User: The target is Segregation and condensation protein B from Gammaproteobacteria: MDDPALERIIEAALLAAGTPLNIEQLQAVFGDTPPDRATLEAALDRLATQLTDRGVELKRVAGGWRLQVPERYAPWVARLWEEKPARYSRAVLETLAIIAYRQPVTRAEIEAVRGVPPSTSVMHTLQERGWIRVAGHRDSPGRPAVFATTRDFLDHFNLSSLSELPTLMDSPEQGK

The starting design is a 63-residue minibinder: MMTRRERLLARLRRKVEAKGHPDISDLADLFRIVIDLLASGDITEAQASEVIKEAMEMFKEFQ

How does it sit on the target?

Reply: All structures and binding changes here are computed, and none is confirmed by measurement. The binder's second helix lays I24, L27, A28, F31, V34 and I35 against a largely hydrophobic target surface that includes L93, A97, Y101 and F157. Its third helix runs past target N158, L159 and P166, while binder loop residues meet target T167, L168 and M169. This design is the first template, the best so far against which a trial is compared.

User: Check whether Q47E gives the target a stronger partner than the template.

Reply: No, the predicted partner is an equivalent one. Neither glutamine nor glutamate keeps a lasting target contact at this third-helix position. The binder shifts, bringing its K15 near the like-charged target R90. The template keeps Q47.

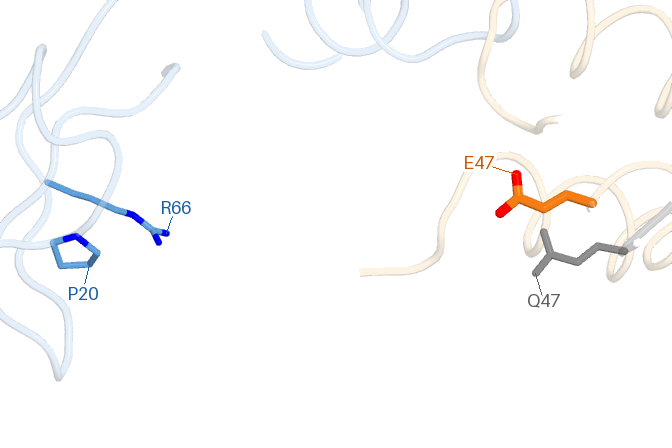
Q47E is shown with the old side chain in gray, the new one in orange, and target P20 and R66 in blue. The close-ups each come from a single predicted structure, whose polar contacts are dashed; the description keeps to bonds found in a majority of the models.

User: Does P22D strengthen the binder's hold on the target?

Reply: No, predicted binding gets weaker. P22, in the loop before the second helix, rests against target L168 and shares a backbone hydrogen bond with target M169. The aspartate variant cannot be placed reliably, so its contacts are unknown. Proline's rigidity may help shape this loop, and P22 stays.

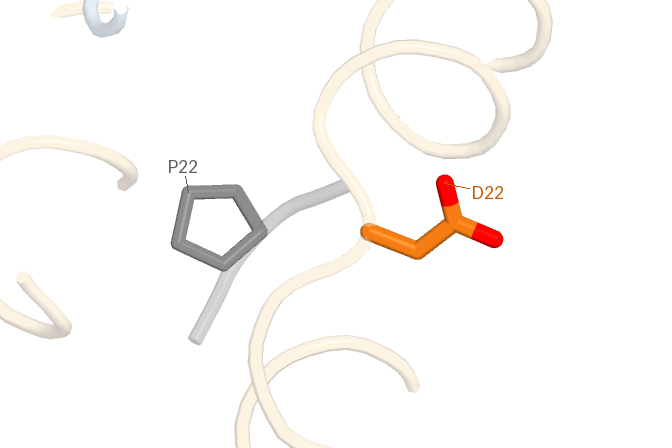
P22D is shown with the old binder overlaid on the new pose and no target residue near enough to draw.

User: Does Q63A do anything to binding at all?

Reply: Not really, it is predicted to be neutral. The binder's terminal glutamine hydrogen-bonds to the backbone of target T167, which alanine only grazes. A bond at a chain end may be worth little, since water can compete for it. The template is unchanged.

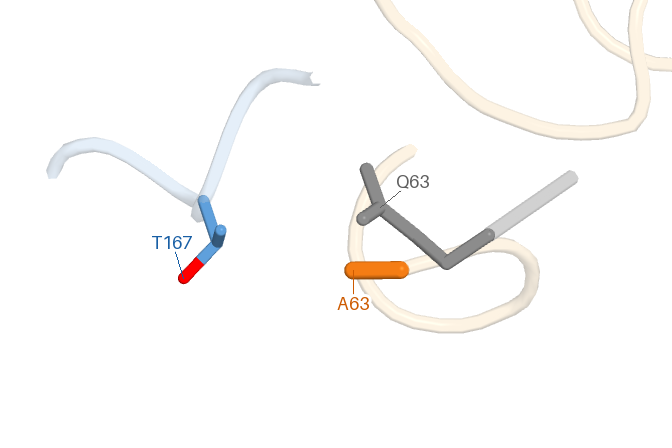
Q63A is shown beside target T167.

User: Say whether D42F raises binding.

Reply: It doesn't; computed binding is flat. D42, in the loop between the second and third helices, has no regular target partner, and phenylalanine merely brushes target A74. The ring probably buries too little surface to matter, and D42 remains.

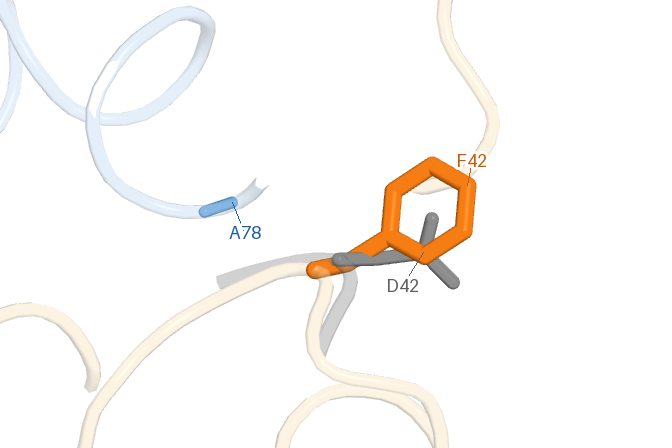
D42F is shown in overlay near target A78.

User: Would M1Y make a stronger partner than the template?

Reply: No, an equivalent one is expected. Neither methionine nor tyrosine settles against the target from the start of the binder chain, so the replacement is not kept.

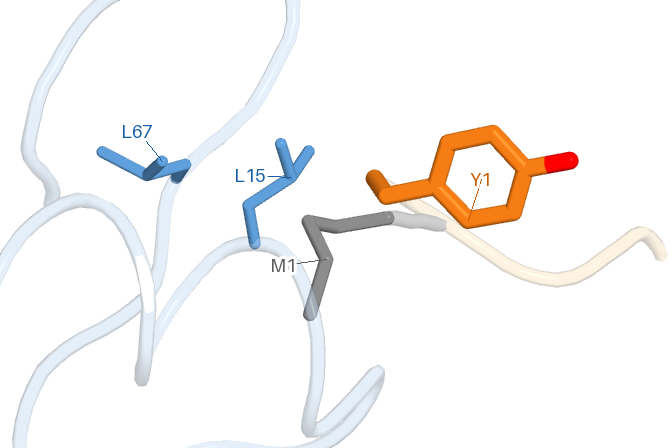
M1Y is shown in overlay with target L15 and L67.

User: Does F31K tighten the binder's grip?

Reply: No, predicted binding gets far weaker. From the middle of the second helix, F31 nestles among target L96, A97, F153 and F157. The lysine variant has no dependable pose, but a likely explanation is that it removes a well-fitting ring and offers a charge to a nonpolar pocket. F31 stays.

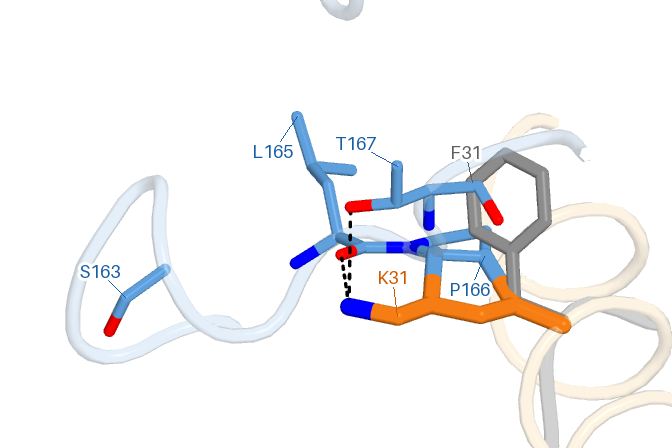
F31K is shown in overlay with target S163, L165, P166 and T167.

User: Does E6D have any effect on binding?

Reply: Not really, the prediction is neutral. This first-helix replacement shortens the side chain and preserves its negative charge, and neither version engages the target consistently. The template keeps E6.

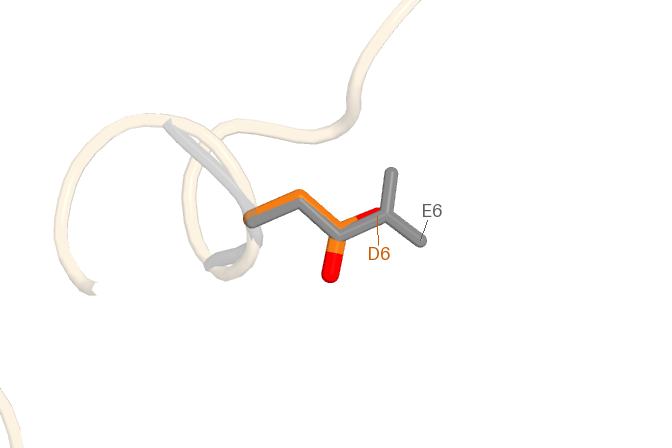
E6D is shown in overlay, with no target residue within drawing range.

User: Say whether R32E raises binding.

Reply: It does, according to the prediction. On the second helix, R32 hydrogen-bonds to the backbone of target Y88 and leans on target L93. Glutamate gives up that bond but keeps the L93 contact. Elsewhere, binder D29 gains a salt bridge with target R90, while binder P22 leaves target L168. Since the target carries R87 and R90 nearby, exchanging a positive charge for a negative one plausibly relieves repulsion and makes this part of the helix more complementary. The R32E variant becomes the template.

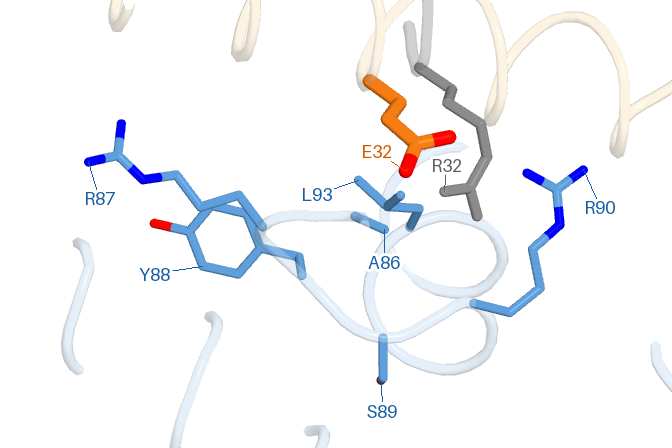
R32E is shown with target A86, R87, Y88, S89, R90 and L93.

User: Check whether F31W gives the target a stronger partner than this template.

Reply: No, a weaker one is predicted. In this template, binder F31 touches target L96, A97, A100, F153, F157 and L165. Tryptophan loses A100 and L165, and the pose moves. Binder V34 and I35 both come off target F157, and I35 also leaves target W131. New contacts from binder P22, L38 and Q63 to target L168, P85 and T167, respectively, apparently fail to compensate. The larger ring seems to pry its neighbors away, suggesting that fit matters here as well as hydrophobicity. F31 is retained.

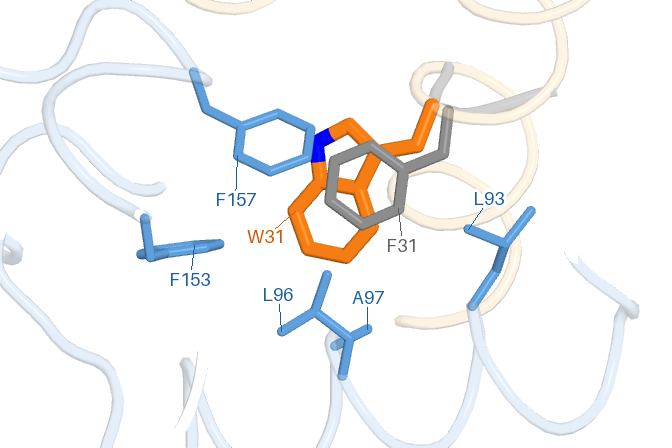
F31W is shown in overlay among target L93, L96, A97, F153 and F157.

User: Does Q47K strengthen how the binder holds on?

Reply: No, modelled binding stays roughly where it was. Binder Q47 now skims target N158, whereas lysine lies against target E71. Binder S25 gains a hydrogen bond to target R90, and binder L27 reaches target P166. However, binder L38 leaves target H156, and binder S49 loses its hydrogen bond to target N158. These changes may cancel, and the replacement is not carried forward.

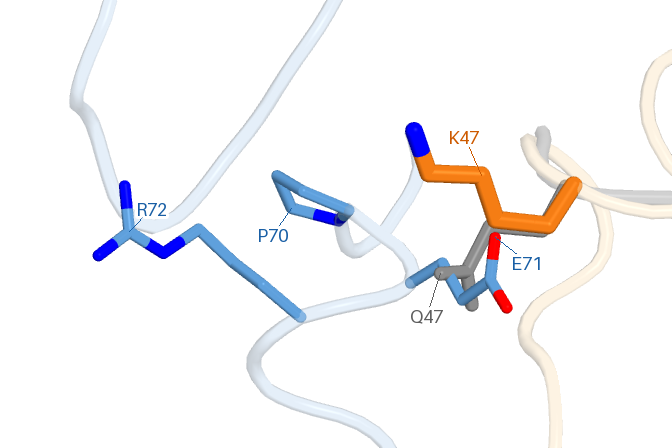
Q47K is shown in overlay beside target P70, E71 and R72.

User: Does M56K do anything to binding?

Reply: Yes, it is predicted to strengthen it greatly. On the third helix, M56 rests on target P166. Lysine preserves that contact, adds target L165 and hydrogen-bonds to the backbone of target S163. Binder L27 also comes to rest on target P166. Lysine probably suits this site because its hydrocarbon stem can lie along nonpolar residues while its amino tip reaches a backbone carbonyl, a bond methionine cannot supply. M56K joins R32E in the template.

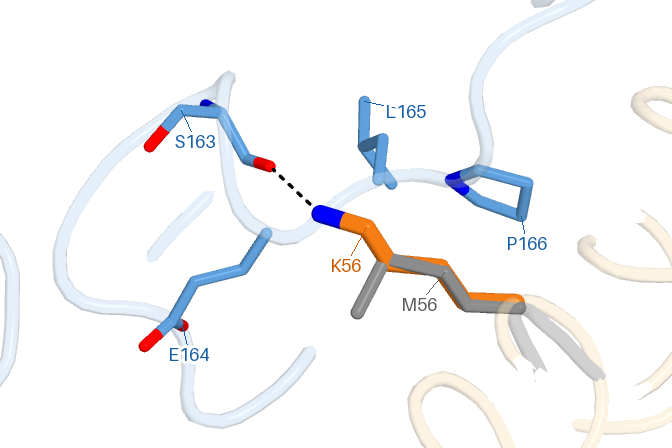
M56K is shown in overlay with target S163, E164, L165 and P166.

User: Say whether M1H raises binding.

Reply: It doesn't; predicted binding is level. Like methionine and tyrosine, histidine finds no lasting target contact at the binder's first position. The template stands.

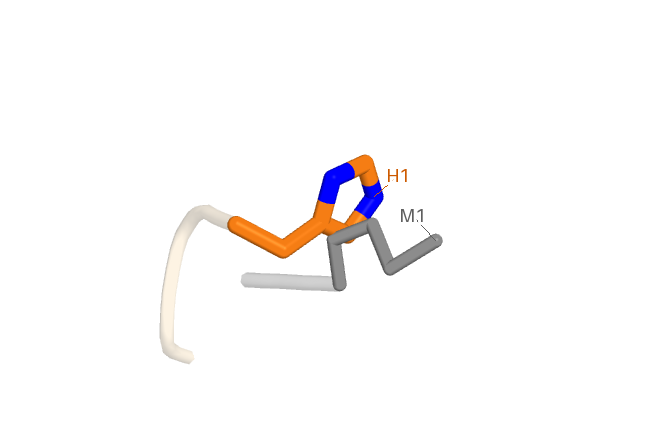
M1H is shown with no target residue close enough to appear.

User: Is the A55V variant a stronger partner than the template?

Reply: No, it is computed to be equivalent. Alanine at this third-helix position only grazes target P166, and valine does the same. The added bulk seems to buy no useful packing, so A55 stays.

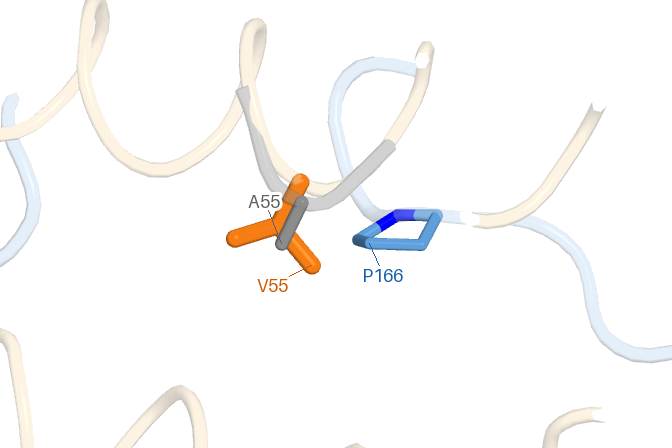
A55V is shown next to target P166.

User: Does S40E strengthen the hold on the target?

Reply: No, expected binding is about the same. At the end of the second helix, S40 sits against target P85, while glutamate forms salt bridges with target K84 and R87. The contacts alone do not explain the lack of gain, though exposed charge pairs often barely repay the cost of shedding water. S40 remains.

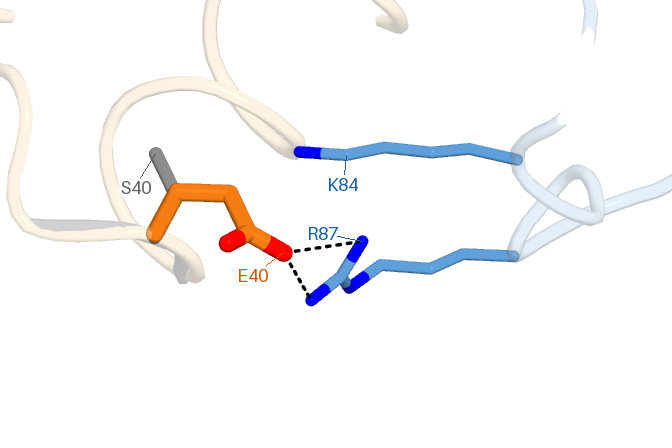
S40E is shown in overlay with target K84 and R87.

User: Does K15R change binding at all?

Reply: Not really, it is modelled as neutral. Both side chains are positive, and neither holds a target contact from this first-helix position in the current pose. The template keeps K15.

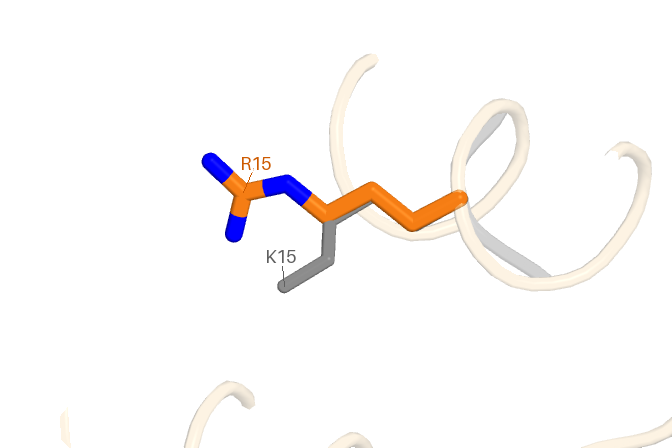
K15R is shown without target residues, as none is near enough.

User: Say whether F59P raises binding.

Reply: It doesn't; it lowers predicted binding sharply. F59, on the third helix, covers target P166 and L168, whereas proline keeps no stable contact. Binder Q63 also loses its bond to the backbone of target T167. Binder P22 gains a backbone hydrogen bond with target M169 and binder A46 meets target Q68, evidently without making up the loss. Proline removes the aromatic surface and may also distort the helix, and this trial cannot separate those effects. F59 stays.

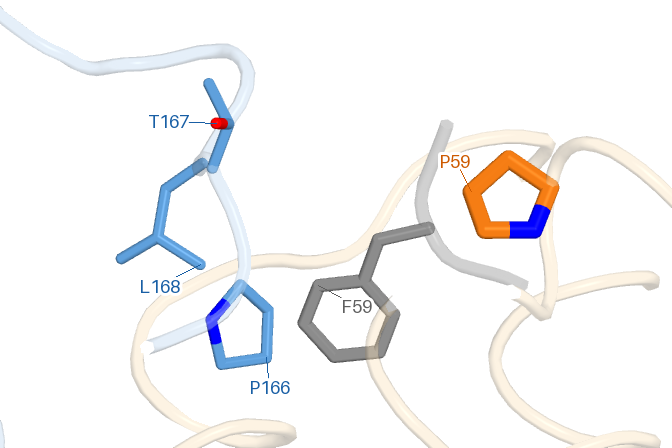
F59P is shown with target P166, T167 and L168.

User: Which design is best overall?

Reply: R32E+M56K, which is predicted to bind far better than the starting design and has a confidently modelled interface. Its sequence is: MMTRRERLLARLRRKVEAKGHPDISDLADLFEIVIDLLASGDITEAQASEVIKEAKEMFKEFQ

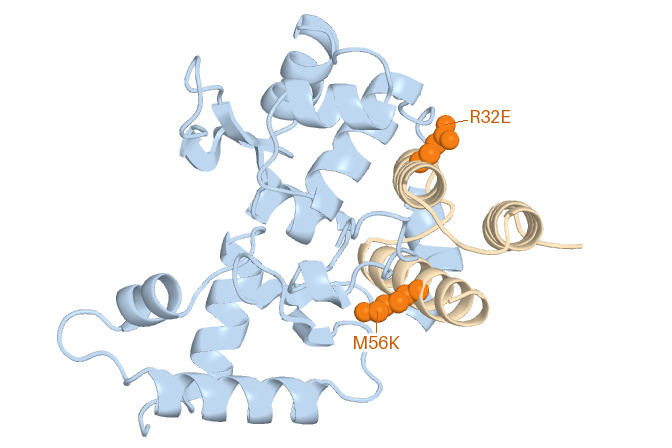
The whole final complex is shown with the target in pale blue, the binder in pale orange, and the side chains of R32E+M56K as orange spheres.

User: What does this target want from a binder?

Reply: The predictions favor a hydrophobic second-helix face centered on binder F31, where phenylalanine does better than either lysine or tryptophan. Binder I24, L27, A28, V34 and I35 extend that face, and I52 joins it from the third helix, although their roles rest on modelled contacts alone. The same caution applies to the hydrogen bonds from binder E45, A46 and S49 to target N158.

Beside this core, they favor glutamate over arginine at binder position 32. In the final model, E32 pairs with target R87 and R90, and binder D29 also pairs with R90. Along target S163 to L168, they favor lysine at binder position 56, offering both packing and a hydrogen bond, and keeping phenylalanine at 59. Proline is preferred to aspartate at binder loop position 22.

They argue against charge or extra bulk at binder position 31 and against proline at 59. The replacements tried at binder positions 1, 6, 15, 40, 42, 47, 55 and 63 leave predicted binding about the same, even when they add salt bridges at the rim.